User: The target is a CSD domain-containing protein from Paenibacillus.

Target sequence: MEATGKVEYYDVDRGFGFVGCAGIDGTVFVHASNVRTEGTTLQVGDTVALDIVPGDRRPVGKRVTLIYGG

Starting minibinder sequence: GEEEEEEVEARLLLEILLTLLERAIENGDDEAIDRVTEIALKIHRKIRYSRYRDAYKEVFNEIMKQIMQYELRRQ

Structure prediction before any mutation:
Amino acid sequence: MEATGKVEYYDVDRGFGFVGCAGIDGTVFVHASNVRTEGTTLQVGDTVALDIVPGDRRPVGKRVTLIYGG
Amino acid sequence: GEEEEEEVEARLLLEILLTLLERAIENGDDEAIDRVTEIALKIHRKIRYSRYRDAYKEVFNEIMKQIMQYELRRQ
């Protein structure tokens, strides 16, 4: 499912975070391996495009790209 | 002031959340883990721009670390 979301938390050192998306209960889990970081990293407040994929517990974000820095 | 009182309340809430998170992980209680995640992020949003003590950020970061470790184990 393609969506836009806002980064609620991101840990650069450990490479994970959570993204809030409209219409999704809770937050989407994002691992750094699924972030397209062409010279950038995610920060709280950033707006991203992502594919939301069902996970075992909570949705997982894939193909995460920065749209707008917050 | 009000901001100092909010910081103390947030730290106390985060310490309680960490205890609940540790129990939820021990029990494999995914619903409780998800609720703790949401509550911790809401507290962080409210106070993340404040110039408050590093100690409450330390508890918050520990909560996030444990959640991350659980998420990666449950792939």

Every structure and outcome here is computed, so the verdicts reflect predicted interface scores rather than measured affinities.

The first mutant is E71→L in binder helix 3, where the glutamate touches target F29 and forms salt bridges with target R57 and R58. What happens?

Reply: The substitution is predicted to boost binding, and this mutant becomes the parent sequence. Leucine lies against target F18, F29, R57 and R58, while binder E38 gains contact with target T27. Covering the aromatic rings probably outweighs losing the salt bridges and some helix 2 contacts with those arginines.

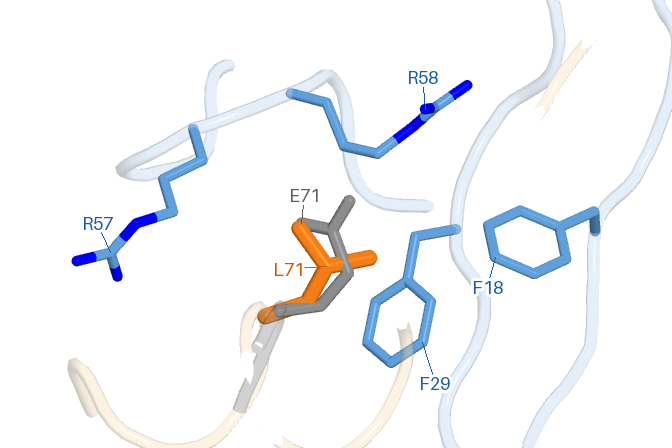
E71→L is shown with target F18, F29, R57 and R58, with the old side chain gray, the new one orange and target residues blue. Only one of the repeated predictions is pictured each time, with dashes for its possible hydrogen bonds; the text goes by what most predictions agree on, which may be fewer bonds.

User: In the same helix, I67 only grazes target F18. How does I67→L fare?

Reply: It is inferior by the score, so I67 stays. Leucine makes fuller contact with target F18, and binder K65 is no longer close to the like charge of target R14. These contacts do not explain the decline.

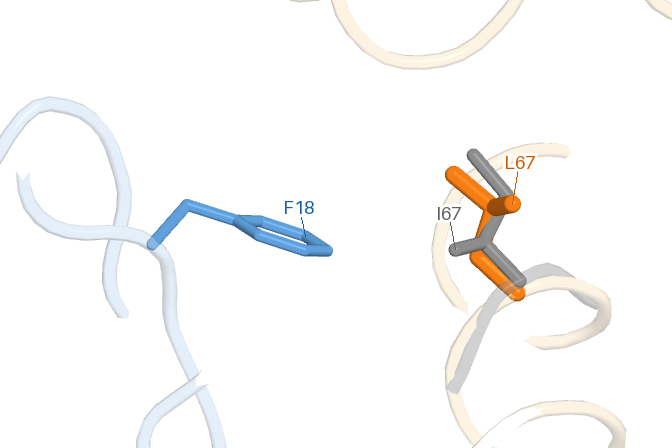
I67→L is shown beside target F18.

User: What about N61→M + Y70→Q in helix 3? N61 brushes target Y9, and Y70 rests against target R57 and hydrogen bonds to it.

Reply: Predicted binding is reduced, and neither substitution is kept. Neither new side chain holds a consistent target contact. Losing the tyrosine's hold on the arginine is a plausible cause, though the two effects cannot be separated.

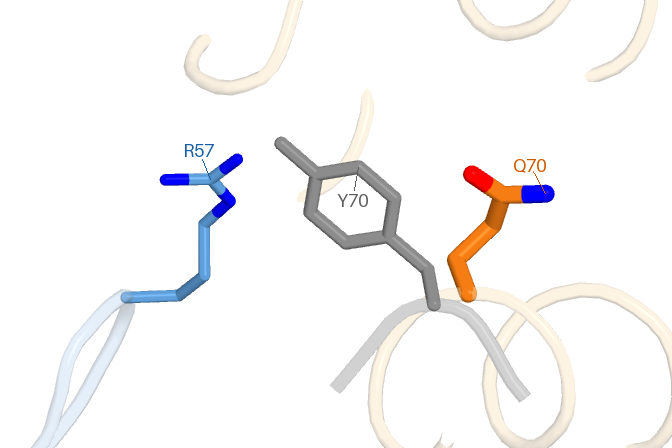
Y70→Q is shown beside target R57.

User: E38 in helix 2 touches target G26, hydrogen bonds to the backbone and side chain of target T27, and pairs with target R58. F60 in helix 3 contacts target Y9. What does E38→A + F60→Y do?

Reply: The pair is expected to reduce affinity greatly and is dropped. No reliable bound arrangement emerges. Alanine cannot supply the glutamate's polar bonds, which may explain this, but the added hydroxyl at position 60 could also contribute.

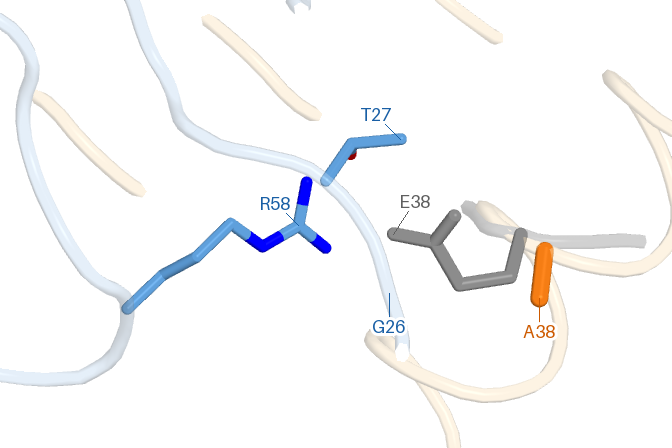
E38→A is shown with target G26, T27 and R58.

User: And T37→D, where the helix 2 threonine sits against target F18?

Reply: This mutant is far inferior by the score, so T37 remains. The binder cannot be placed with confidence. A carboxylate is costly to remove from water, and probably suits the surface of a phenylalanine poorly.

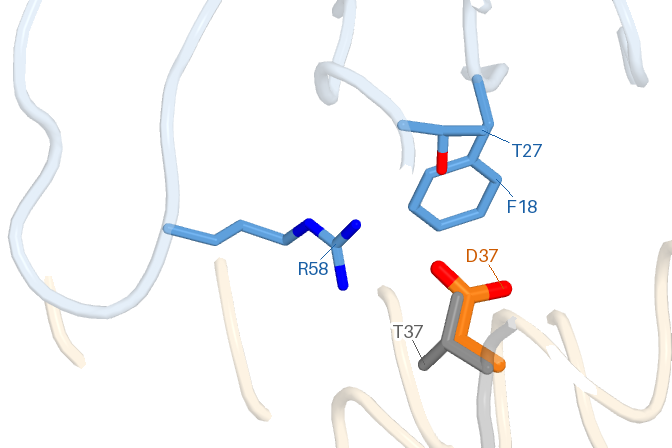
T37→D is overlaid on the parent's pose, with target F18, T27 and R58.

User: Binder L71 now contacts target F18, F29, R57 and R58. What follows from L71→K?

Reply: Lysine is predicted to diminish binding, and leucine is retained. It still reaches both target phenylalanines but leaves the arginines, and binder D34 and E38 lose their salt bridges to target R58. Its positive charge likely disturbs this already positive patch.

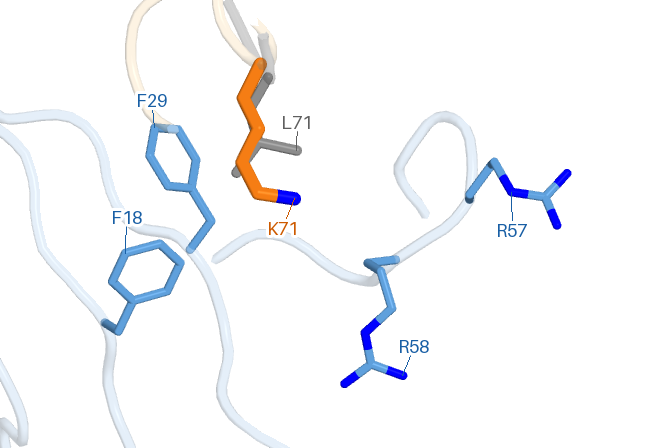
L71→K is shown with target F18, F29, R57 and R58.

User: L72 in helix 3 touches target F29 and H31, while R74 in the following loop forms a salt bridge with target D56. How does L72→N + R74→Y compare?

Reply: Predicted binding is reduced, leaving the parent sequence in place. N72 only skims target F29 and H31, Y74 lies against target R57 instead, and binder M64 loses target F18. Either the thinner nonpolar contact or the missing salt bridge could be responsible.

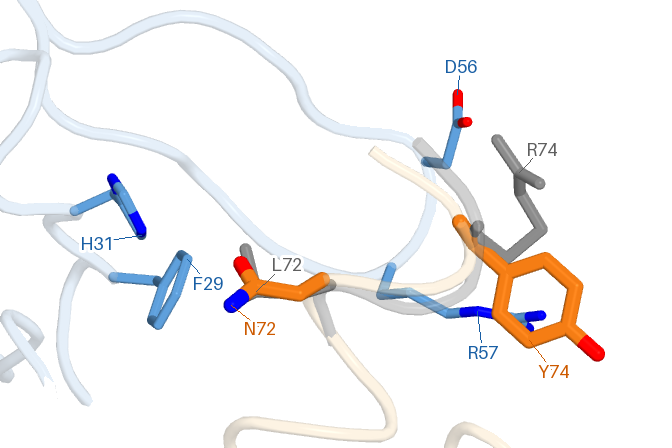
L72→N + R74→Y is shown with target F29, H31, D56 and R57.

User: M68 in helix 3 lies against target R14 and F16. What about M68→I?

Reply: It is expected to reduce affinity, so methionine stays. Isoleucine keeps target F16 but loses R14. Binder L72 shifts from target H31 to F16, and binder M64 loses that same phenylalanine. The shorter, branched side chain seems to unsettle its neighbours' fit.

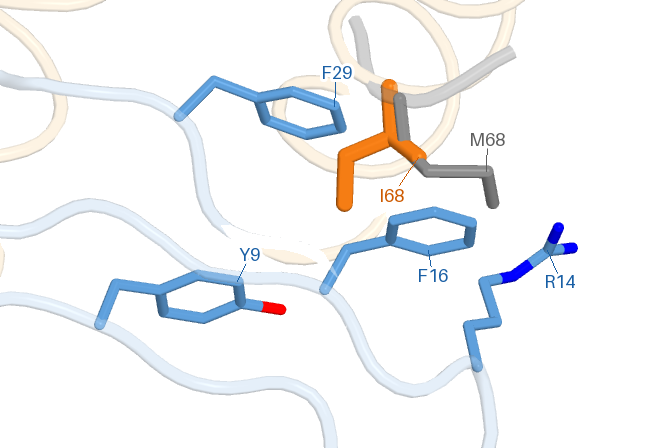
M68→I is shown with target Y9, R14, F16 and F29.

User: What does L72→A do alone, given the leucine's contacts with target F29 and H31?

Reply: The mutant is inferior by the score and is set aside. Alanine has no lasting target contact, and binder M64 again loses target F18. This suggests that position 72 needs enough bulk to reach the rings.

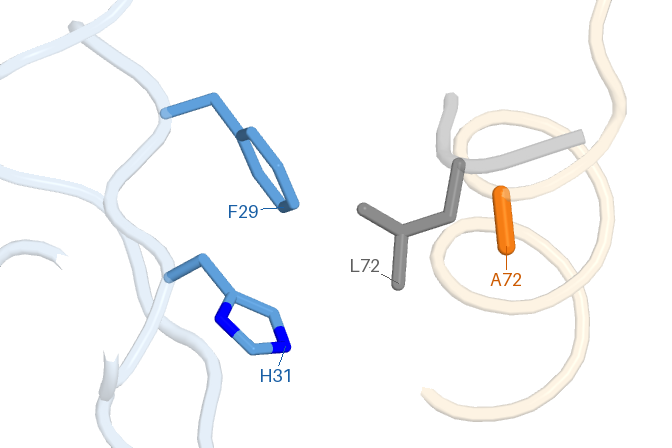
L72→A is shown with target F29 and H31.

User: And Y70→E + L72→V? The tyrosine hydrogen bonds to target R57, and the leucine covers target F29 and H31.

Reply: Together they are predicted to diminish binding, so both are discarded. E70 forms no stable contact despite being opposite in charge to target R57, and V72 scarcely reaches the two rings. Both replacements may be too short, although neither is tested alone.

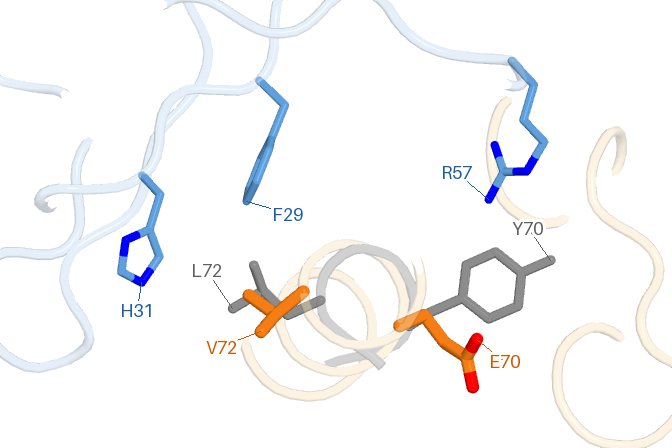
Y70→E + L72→V is shown with target F29, H31 and R57.

User: L41 in helix 2 nestles against target Y9, F18 and T27. How does L41→Q fare?

Reply: Predicted binding is sharply reduced, and L41 stays. There is no dependable model of the complex. A polar amide probably cannot replace leucine on this largely aromatic surface without leaving its hydrogen bonding needs unmet.

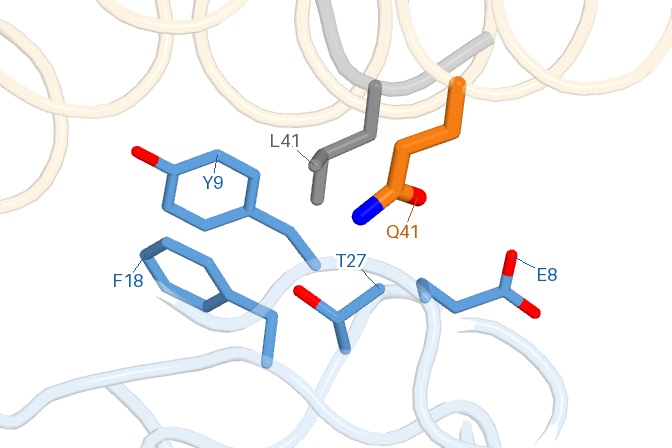
L41→Q is shown with target E8, Y9, F18 and T27.

User: What about E38→Q + M64→I? E38 engages target G26, T27 and R58, while M64 in helix 3 spans target Y9, F16 and F18.

Reply: This pair is expected to reduce affinity and is not adopted. Q38 retains only target G26, and I64 loses target F18. Binder K65 and L72 also lose target R14 and H31, respectively. New contacts from binder D34 and T37 to target R58 apparently fail to compensate, and either substitution could be at fault.

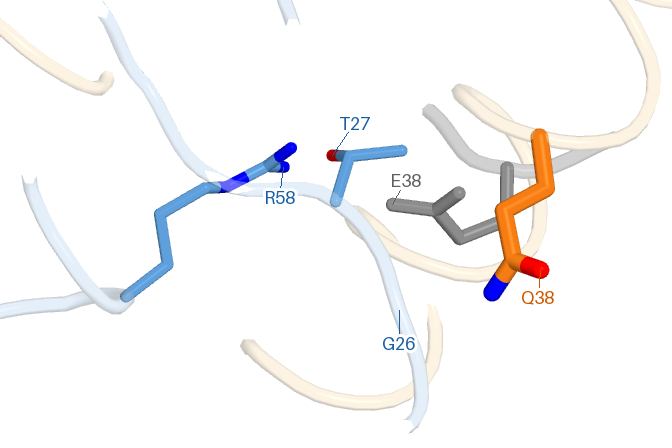
E38→Q is shown with target G26, T27 and R58.

User: K65 in helix 3 touches target R14 despite their like charges, and L71 meets target F18, F29, R57 and R58. What happens with K65→E + L71→F?

Reply: The mutant is far inferior by the score, so the parent sequence stands. Its placement on the target is uncertain. Glutamate looks complementary to the arginine, and phenylalanine may be too bulky at position 71, but the pair does not reveal which does the damage.

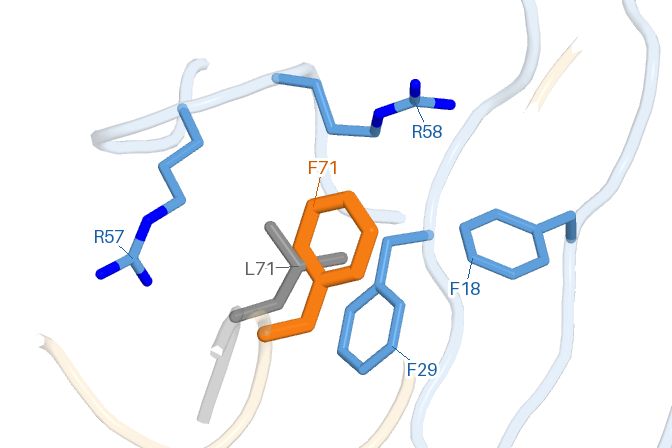
L71→F is shown with target F18, F29, R57 and R58.

User: In the binder's loops, R48 touches target V44 and R74 pairs with target D56. What does R48→I + R74→Y give?

Reply: Predicted binding is reduced, and both arginines stay. I48 has no persistent target contact, while Y74 again trades target D56 for R57. Both mutants containing Y74 decline, which hints that the trade is unfavorable, but each carries another substitution.

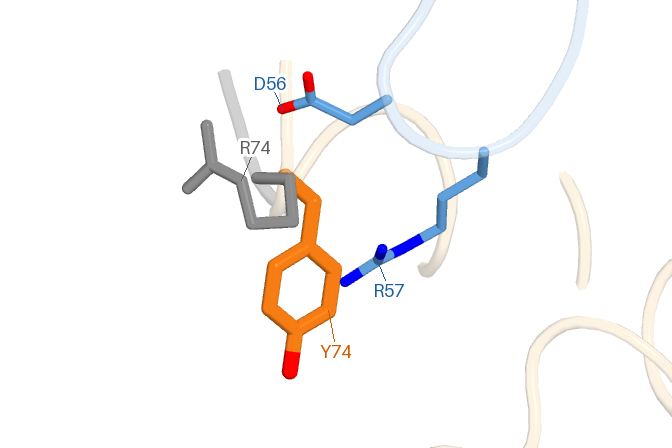
R74→Y is shown with target D56 and R57.

User: D34 in helix 2 forms a salt bridge with target R58. How about D34→N?

Reply: It is expected to enhance affinity, and N34 joins L71 in the parent sequence. Asparagine touches and hydrogen bonds to target R58, and also bonds to the backbone of target R57. Binder Q75 gains contact with that residue too. An amide can both donate and accept hydrogen bonds, which may suit this site better than a charge.

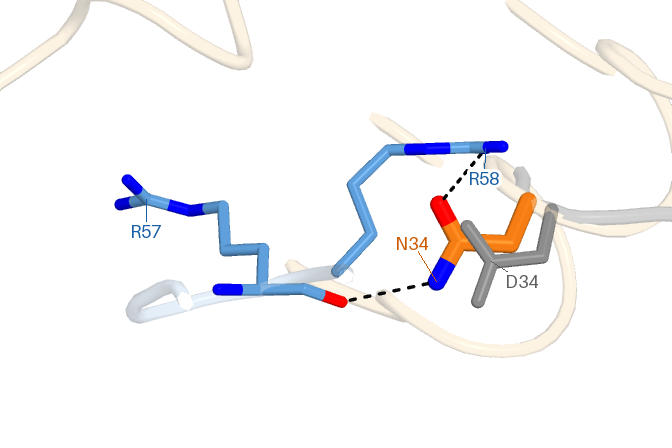
D34→N is shown with target R57 and R58.

User: In this parent, E38 still touches target G26 and bonds to target T27 and R58. What does E38→T do?

Reply: Threonine is predicted to diminish binding greatly, so E38 is retained. Only a glancing contact with target G26 survives, and binder R73 and Q75 lose their hold on target R57. This single substitution suggests that the site depends on glutamate's reach and charge.

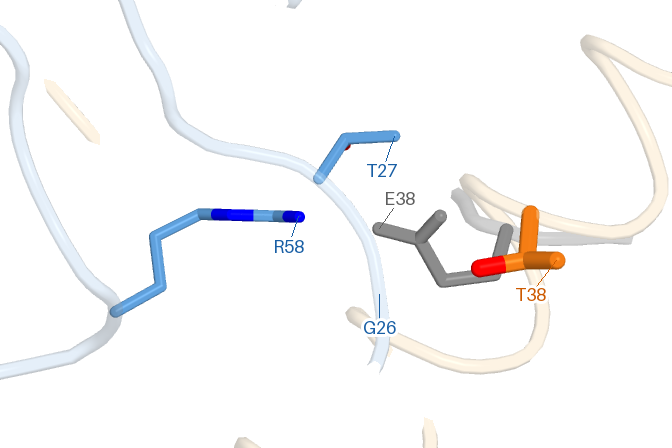
E38→T is shown with target G26, T27 and R58.

User: L12 in helix 1 has no regular target contact, while M64 lies across target Y9, F16 and F18. How does L12→R + M64→F compare?

Reply: It is superior by the score, and both substitutions enter the parent sequence. R12 stays off the interface, while F64 meets the same aromatic residues. Binder H44 and N61 gain a contact and a hydrogen bond, respectively, with target Y9, and binder M68 reaches target F29. Binder F60 loses target Y9, and binder N34 sits less snugly against target R58. A better fit among the rings is the likely reason, though a contribution from R12 cannot be excluded.

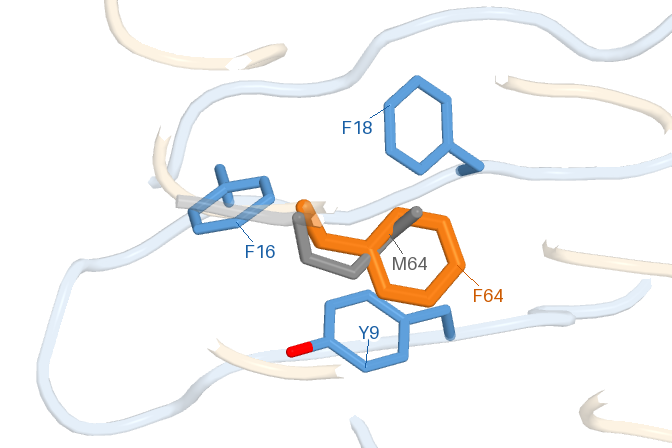
M64→F is shown with target Y9, F16 and F18.

User: D30 in helix 2 leans on target R57 and forms a salt bridge with it. What about D30→S?

Reply: Predicted binding is essentially unchanged, and the parent sequence keeps D30. Serine hardly reaches the arginine. The salt bridge seems dispensable, perhaps because other binder residues already hold target R57.

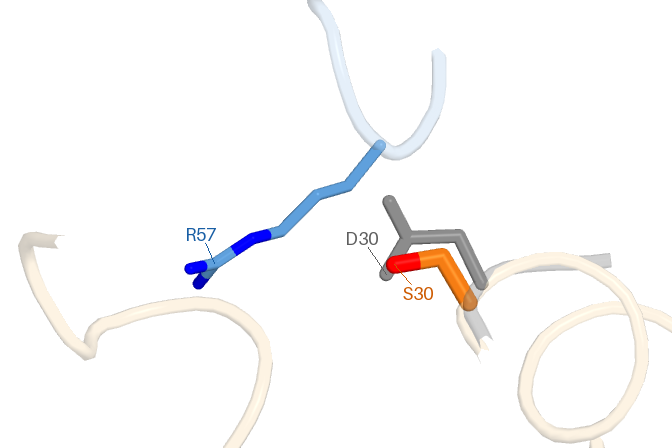
D30→S is shown beside target R57.

User: And E38→D + F64→H? E38 bonds to target T27 and R58, and F64 contacts target Y9, F16 and F18.

Reply: The combination is expected to reduce affinity severely and is not kept. It yields no trustworthy binding geometry. Aspartate preserves charge but shortens reach, and histidine is smaller and more polar than phenylalanine, so either or both could be responsible.

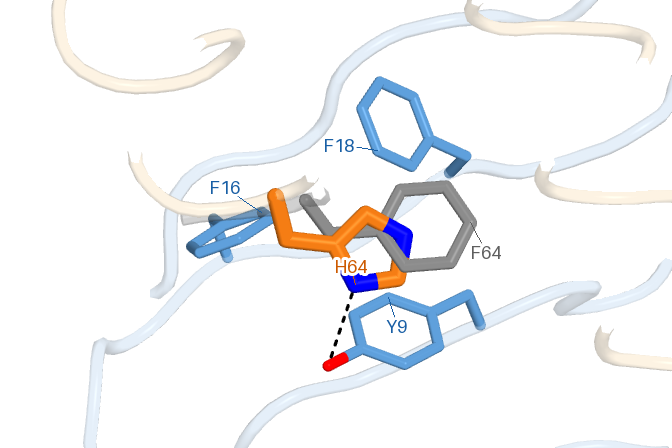
F64→H is shown with target Y9, F16 and F18.

User: Which design is best overall?

Reply: The one carrying L12→R + D34→N + M64→F + E71→L. It is far superior to the start by the score, and its interface is predicted with confidence.

Final sequence: GEEEEEEVEARRLLEILLTLLERAIENGDDEAINRVTEIALKIHRKIRYSRYRDAYKEVFNEIFKQIMQYLLRRQ

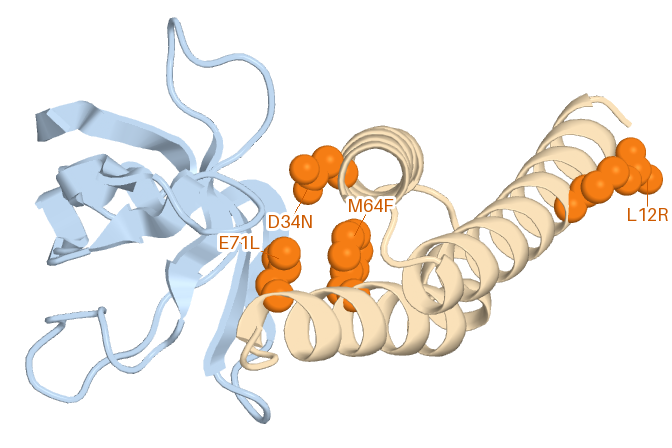
The final complex is shown with the target pale blue, the binder pale orange and the side chains that differ from the start as orange spheres.

User: What does this target want from a binder?

Reply: The predictions favor nonpolar cover for target Y9, F16, F18 and F29, supplied by binder helices 2 and 3. That means leucine at binder positions 41, 71 and 72, methionine at 68, isoleucine at 67 and an uncharged threonine at 37. Phenylalanine appears to suit 64, although it arrives with a second substitution.

Around that surface, they favor well-placed polar groups: a long, charged glutamate at binder position 38 for target T27 and R58, and asparagine at 34 for target R57 and R58. Binder Y70 probably helps hold target R57, whereas the charge at binder position 30 matters little.

They disfavor aspartate at 37, either charge at 71, a polar amide at 41, and shorter side chains at 38 or 72. A salt bridge is not always worth preserving here: at binder positions 71 and 34, nonpolar contact and neutral hydrogen bonds, respectively, are predicted to serve better.